Sequence changes in a minibinder against 6-carboxy-5,6,7,8-tetrahydropterin synthase

The target was 6-carboxy-5,6,7,8-tetrahydropterin synthase from Flammeovirgaceae.

Target sequence: MKIFKSYTFEAAHFLPHMPEGHPCRRIHGHSWKMELHFDGELVMPYEWLIDFHEIDTAVDPIYKILDHNFLNEVEGLENPTSEVISIWVWNKVKAKLPALYKVVIFETPEAGSEYLGE

Starting binder sequence: MKKYEIFVVKQGYDEDENLYIYLALLVEYDEDNKFDLEMIKEATVKGKDKEDAKRKGKKLFEKEIKKLQ

This is the structural model for those sequences.
Amino acid sequence: MKIFKSYTFEAAHFLPHMPEGHPCRRIHGHSWKMELHFDGELVMPYEWLIDFHEIDTAVDPIYKILDHNFLNEVEGLENPTSEVISIWVWNKVKAKLPALYKVVIFETPEAGSEYLGE
Amino acid sequence: MKKYEIFVVKQGYDEDENLYIYLALLVEYDEDNKFDLEMIKEATVKGKDKEDAKRKGKKLFEKEIKKLQ
């Protein structure tokens, strides 16, 4: 069985290694979306894979770090591409929720990154 | 009304001085739109932690900060 939960957060970032004049070298904000995807067996007697509340509880600390923040100041997000953010989210959540198999980070509605733990 | 903030972004560690290397950013924003951020100036500072680096950055950008007031 596969399930997912998504969260939207507002955050500013820039990419410090881009050349002067590149659009990504300027500080700019996005409405980001993160998706957490889980794979596992149904758990009796509830017949769910995992309680969505348990997912929310594990995510809440990292959501509070990301939302309404300047990502580059966050430890581990000094170069905050969607790829780097997806790995950072994985590393914060995977131990708490072992059924996690994929993190998706959308920088815009049209573009994002998937990380599968490798 | 325009406000400012000092952000610091860890870049590395100087083993000879035993200090972290930060990119310090003087950032201006509108109080009514906090995510419309503009980088006014940037400089490298060395500090023992983020708090030390922010203090050094604020001192370094003192002239620019006064122009924003």
């Amino acid at each position: 069985m596969k399930i997912f939960k998504s969260y939207t957060f507002e955050a500013a970032h820039f990419l410090p290694h881009m050349p002067e004049g590149h659009p990504c070298r300027r500080i700019h904000g996005h409405s980001w979306k993160m998706e957490l995807h889980f794979d596992g067996e149904l758990v009796m007697p509830y017949e769910w894979l995992i309680d969505f509340h348990e997912i929310d509880t594990a995510v809440d600390p990292i959501y509070k770090i990301l939302d309404h923040n300047f990502l580059n100041e966050v430890e581990g997000l000094e170069n905050p591409t969607s790829e780097v953010i997806s790995i950072w989210v994985w590393n914060k959540v995977k131990a708490k929720l072992p059924a996690l198999y994929k993190v998706v980070i959308f920088e815009t509605p049209e573009a994002g990154s998937e990380y599968l733990g490798e | 009304m325009k406000k400012y903030e000092i952000f610091v972004v860890k870049q590395g560690y100087d083993e000879d001085e035993n200090l972290y290397i930060y990119l310090a950013l003087l950032v201006e924003y509108d109080e009514d739109n906090k995510f419309d951020l503009e980088m006014i100036k940037e400089a490298t500072v060395k500090g023992k932690d983020k708090e030390d680096a922010k203090r050094k950055g604020k001192k370094l950008f003192e002239k620019e900060i006064k122009k924003l007031q």

All structures and outcomes below were computed by structure prediction, and none was measured in the laboratory.

Mutant 1. V8L and K54F were made together in the starting design, the initial running best. Binder V8, in the first strand, formed a backbone hydrogen bond to target E73, and K54, in the binder's helix, formed a salt bridge with the same glutamate. The mutant ranked worse and was dropped. The model could not place it reliably on the target. Phenylalanine cannot form a salt bridge, and leucine may have crowded the strand, but the two effects could not be separated.

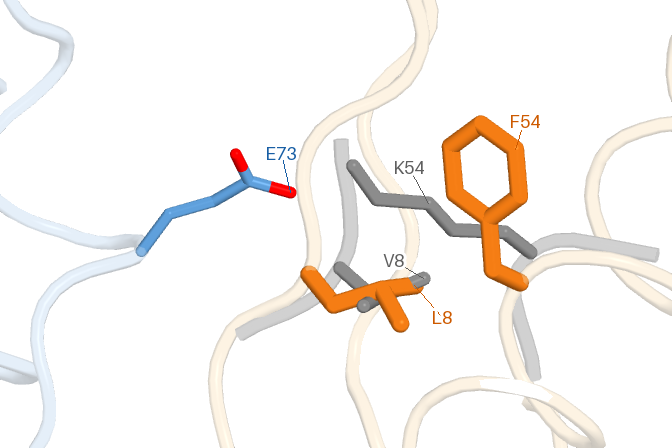
V8L and K54F overlaid on the earlier design's pose near target E73, with old side chains in gray, new ones in orange and target residues in blue. The close-ups each come from a single predicted structure, whose polar contacts are dashed; the description keeps to bonds found in a majority of the models.

Mutant 2. V27L altered a residue in the binder's second strand that only grazed target I27. The result was a poorer predicted binder, and the starting design was retained. Its position on the target was uncertain, so no new contacts could be assigned. Valine's branching close to the backbone suits a strand, and the longer leucine may have fitted the sheet less well.

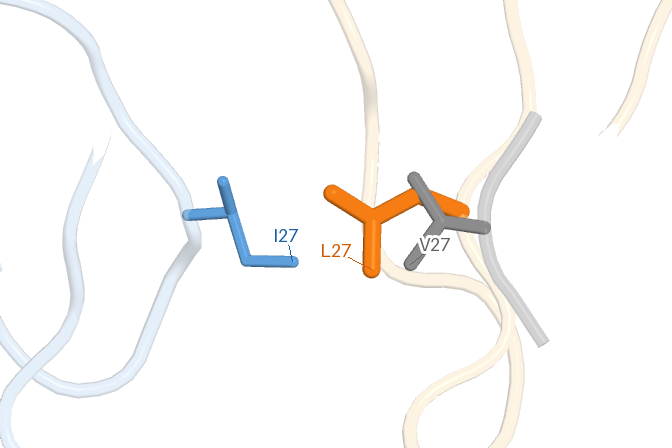
V27L overlaid on the earlier design's pose, with target I27.

Mutant 3. V27L was combined with E42P. Binder V27 lay at the edge of target I27, while E42, in the third strand, formed a salt bridge with target R25. This mutant also ranked worse than the starting design and was discarded. Again, no dependable binding pose emerged. Proline removes the negative charge and tends to disrupt strands, but V27L alone had already been unfavorable, leaving the contribution of E42P unknown.

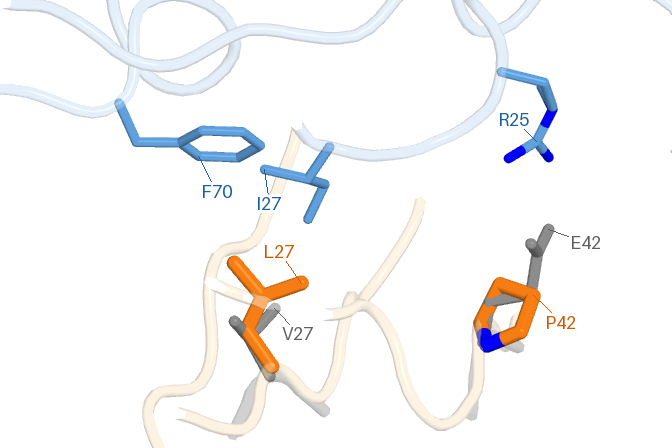
V27L and E42P overlaid on the earlier design's pose, with target R25, I27 and F70.

Mutant 4. K10R and F35L were introduced together. Binder K10, in the first strand, made marginal contact with target E78, and the loop residue F35 rested against target H68 and N69. The mutant was predicted to bind more tightly and became the running best. R10 still only brushed E78. L35 kept H68, left N69 and reached the target strand at E10 and A11, while binder L37 gained contact with target F70. This repacking suggested that leucine fitted the site better, although this pair alone could not show which change mattered.

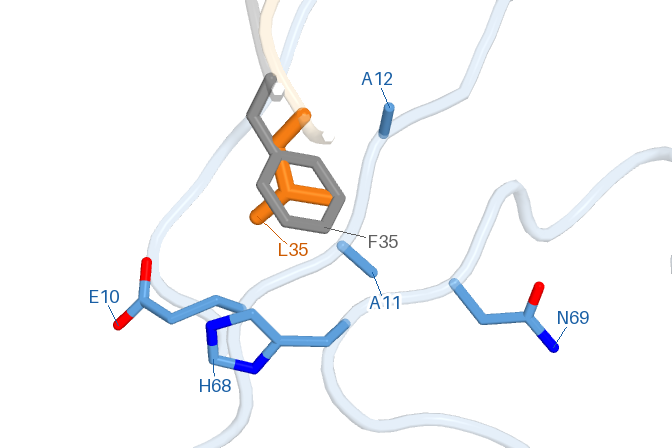
F35L with target E10, A11, A12, H68 and N69.

Mutant 5. I6L changed a first-strand residue of the binder that had little contact with target E73. The mutant ranked about the same as the running best and was not adopted. L6 had no consistent contact with the target, and the backbone hydrogen bond from binder V8 to E73 disappeared. That bond could evidently be lost here without a clear predicted cost.

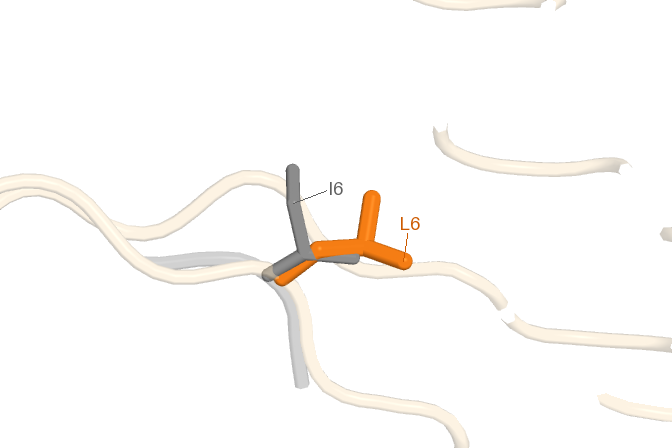
I6L, with no target residue near enough to be drawn.

Mutant 6. L35H replaced the binder leucine that lay against target E10, A11 and H68. Binding was predicted to be weaker, so leucine stayed. H35 retained only H68, and the V8 backbone hydrogen bond to target E73 was again absent. Since mutant 5 had tolerated the loss of that bond, the likelier cause was that the flat, polar ring failed to pack against the target strand.

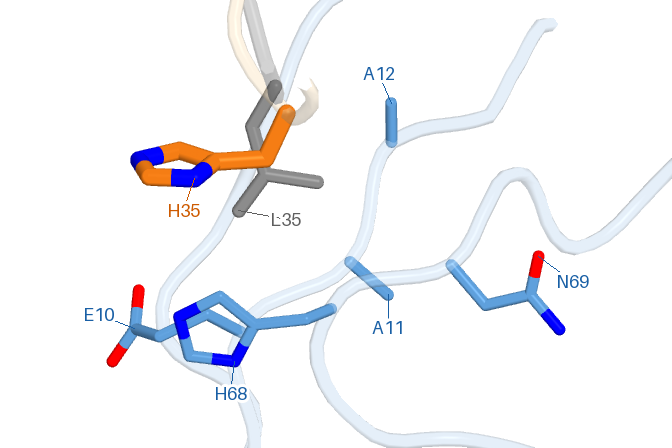
L35H with target E10, A11, A12, H68 and N69.

Mutant 7. V8A shortened the binder residue whose backbone was hydrogen-bonded to target E73. This gave a better predicted binder, which became the running best. A8 made the same bond, as was possible for an interaction that needs no particular side chain. The contacts did not explain the gain, though a smaller residue may have let the strand settle more comfortably.

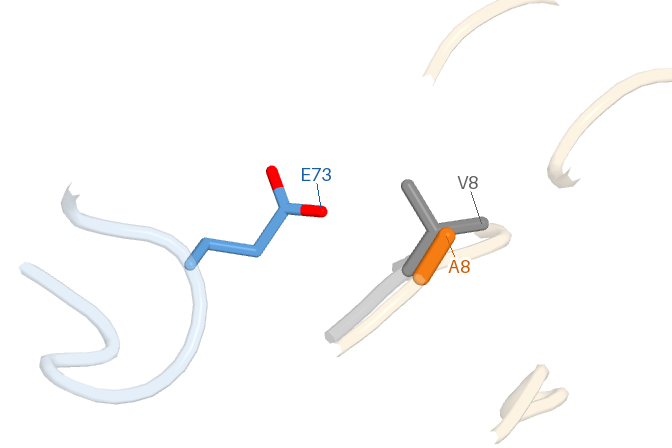
V8A with target E73.

Mutant 8. L37M was made in the binder loop, where leucine contacted target I27 and F70. The ranking was essentially unchanged, and the running best kept L37. Methionine touched the same residues. The two side chains are hydrophobic and similar in size, which probably made them interchangeable on this nonpolar patch.

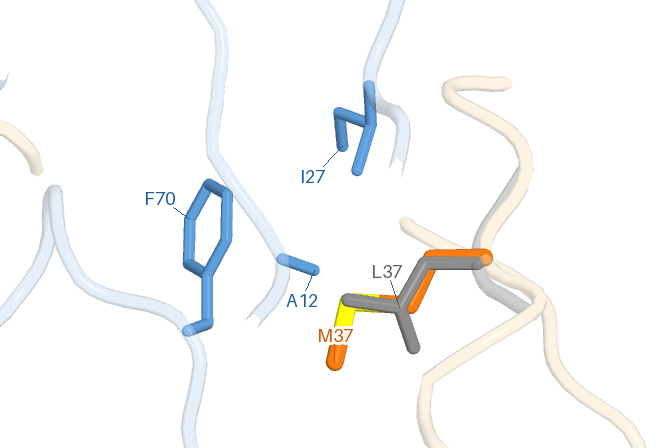
L37M with target A12, I27 and F70.

Mutant 9. K67E reversed a charge near the end of the binder's helix, where lysine had no persistent contact with the target. Predicted binding stayed about level, and the change was not kept. Glutamate made no lasting contact either, so the charge was presumably too far from the target to matter.

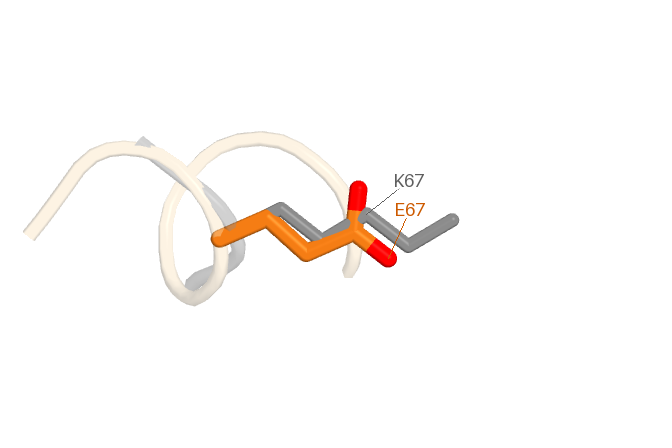
K67E, with no target residue within drawing range.

Mutant 10. L35F restored the starting residue in place of the binder leucine that touched target E10, A11 and H68. The mutant ranked worse, and L35 was retained. Like histidine, phenylalanine contacted only H68. Because a polar ring and a nonpolar ring both lost the target strand, shape seemed more important than hydrophobicity alone. This single reversal also supported F35L as a source of the gain in mutant 4.

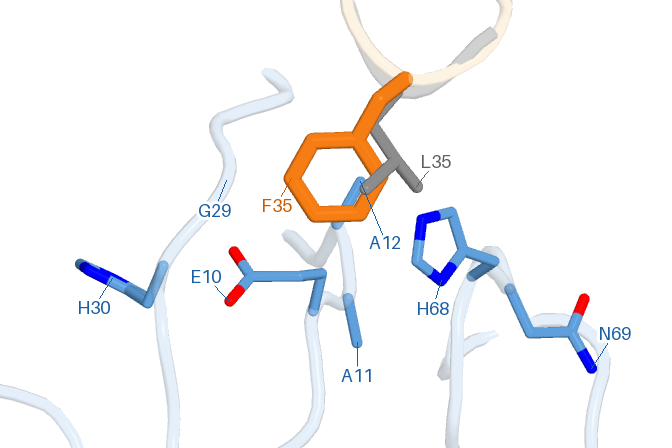
L35F with target E10, A11, A12, G29, H30, H68 and N69.

Mutant 11. L37M was paired with K50R. Binder L37 contacted target I27 and F70, while K50, in the helix, lay against target E73 and hydrogen-bonded to its backbone. The pair was predicted to bind more tightly, and both changes entered the running best. R50 preserved the lysine's interactions, M37 added target A12, and binder V9 gained target F70. L37M alone had been neutral in the same background, which pointed to K50R or to the combination. Arginine's broader charged group may have held E73 better, but K50R was not tested by itself.

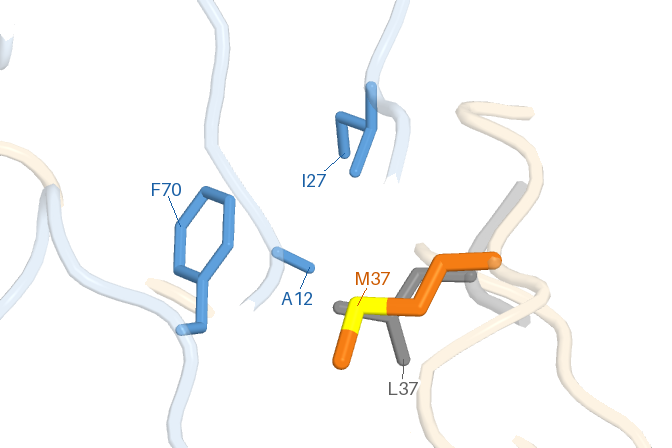
L37M with target A12, I27 and F70.

Mutant 12. M37Y put an aromatic ring where the binder's methionine had touched target A12, I27 and F70. The mutant ranked better and took over as the running best. Y37 kept A12 and I27 but gave up F70, so the gain did not come from reaching more residues. The larger, more rigid side chain may have covered A12 and I27 more snugly than methionine.

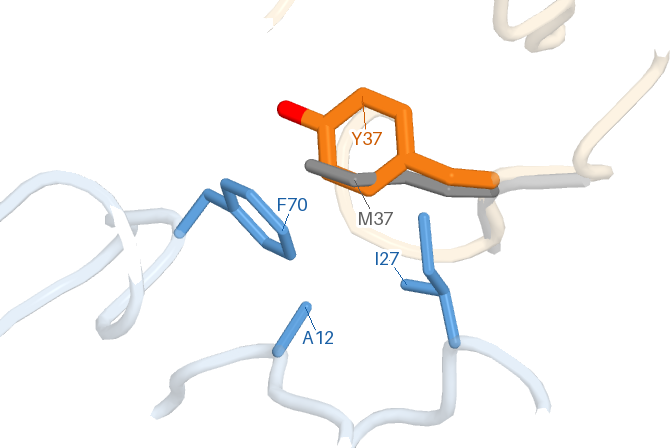
M37Y with target A12, I27 and F70.

Mutant 13. R10K and E42R were made together. Binder R10 was in slight contact with target E78, and E42 formed the salt bridge with target R25. The mutant was a far poorer predicted binder, and neither change was kept. K10 remained marginal at E78, whereas R42 placed a positive charge close to R25. Binder L35 also lost contact with target E10 and A12. Charge repulsion seemed the likeliest cause, although the paired changes left room for an effect of R10K.

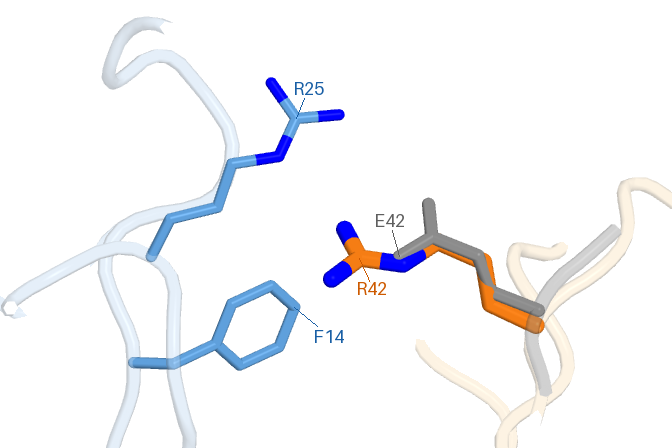
E42R with target F14 and R25.

Mutant 14. Y20N changed a tyrosine in the binder's second strand that had no regular contact with the target. The mutant ranked about level with the running best, which remained as it was. Asparagine also stayed clear of the target, suggesting that this ring contributed little to the modelled interface.

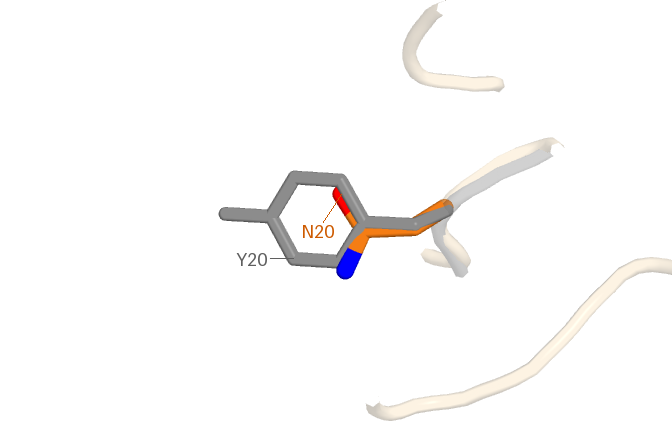
Y20N, with no target residue close enough to show.

Mutant 15. D49N and L60K altered a loop residue and a helix residue of the binder, neither in sustained contact with the target. Predicted binding was much the same, and the pair was not carried forward. The new side chains also made no stable contacts, which probably explained why the added net positive charge had so little effect.

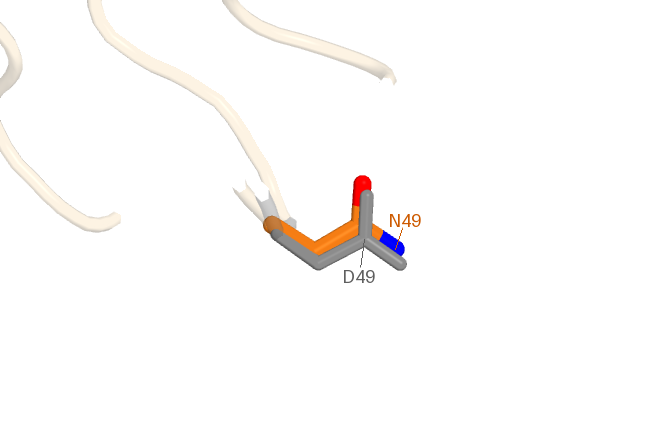
D49N, with no target residue near enough to appear.

Mutant 16. F7A removed the first-strand aromatic ring that the binder pressed against target F70 and E73. The mutant was predicted to bind far more weakly, so F7 stayed. Alanine still touched both residues, but a methyl group offers much less surface than a ring. Binder V9 lost target F70, Y37 gained it, and binder E5 came close to the like-charged target E73. The ring therefore appeared both to supply packing and to hold its neighbors in position.

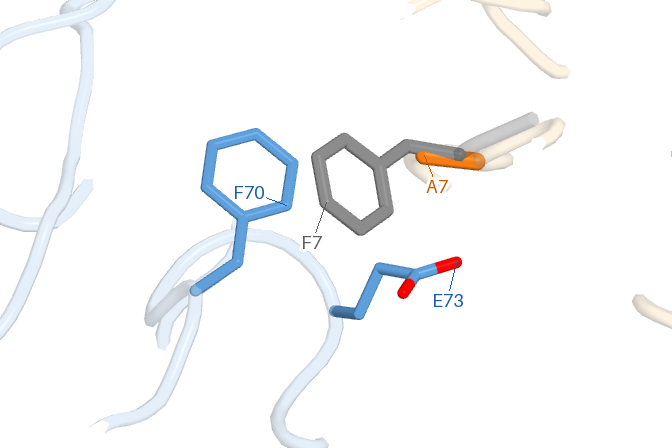
F7A with target F70 and E73.

Mutant 17. E42R was made alone, replacing the binder glutamate paired with target R25. It ranked far worse, and the running best was unchanged. R42 again lay close to R25, presumably turning an attraction into a repulsion. The charge reversal was thus sufficient for a large predicted loss like that of mutant 13, without R10K.

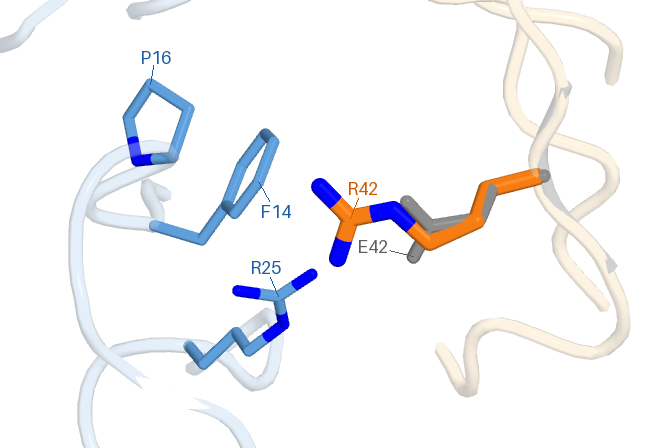
E42R with target F14, P16 and R25.

The best design overall was mutant 12, which carried V8A, K10R, F35L, L37Y and K50R relative to the start. It ranked far better than the starting design, and its interface was predicted with confidence.

Final binder sequence: MKKYEIFAVRQGYDEDENLYIYLALLVEYDEDNKLDYEMIKEATVKGKDREDAKRKGKKLFEKEIKKLQ

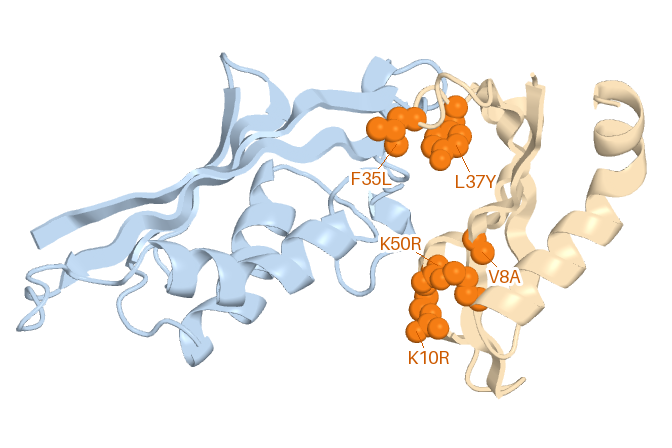
The whole final complex, with the target in pale blue, the binder in pale orange and the side chains that differ from the start as orange spheres.

For this target, the predictions favored hydrophobic coverage of the loop residues F14, I27 and F70. Binder F7, V9 and L25 covered F70, L23, L25 and M39 covered F14, and Y37 and M39 covered I27. Of these, only positions 7 and 37 were varied. Position 7 did far better with phenylalanine than with alanine, and position 37 did best with tyrosine, which also reached target A12. Binder position 35 preferred leucine, which contacted target E10, A11, A12 and H68.

The predictions also favored complementary charges, with an acidic residue at binder position 42 opposite target R25. Target E73 was held by the basic binder residues R50 and K54, whose individual contributions were not isolated, and by the backbone of position 8, where alanine outranked valine. Changes away from the target, at binder positions 20, 49, 60 and 67, made little difference. The predictions argued most strongly against a positive charge at binder position 42 and against removing the F7 ring. They also disfavored histidine or phenylalanine at 35, leucine at 27, and V8L combined with K54F.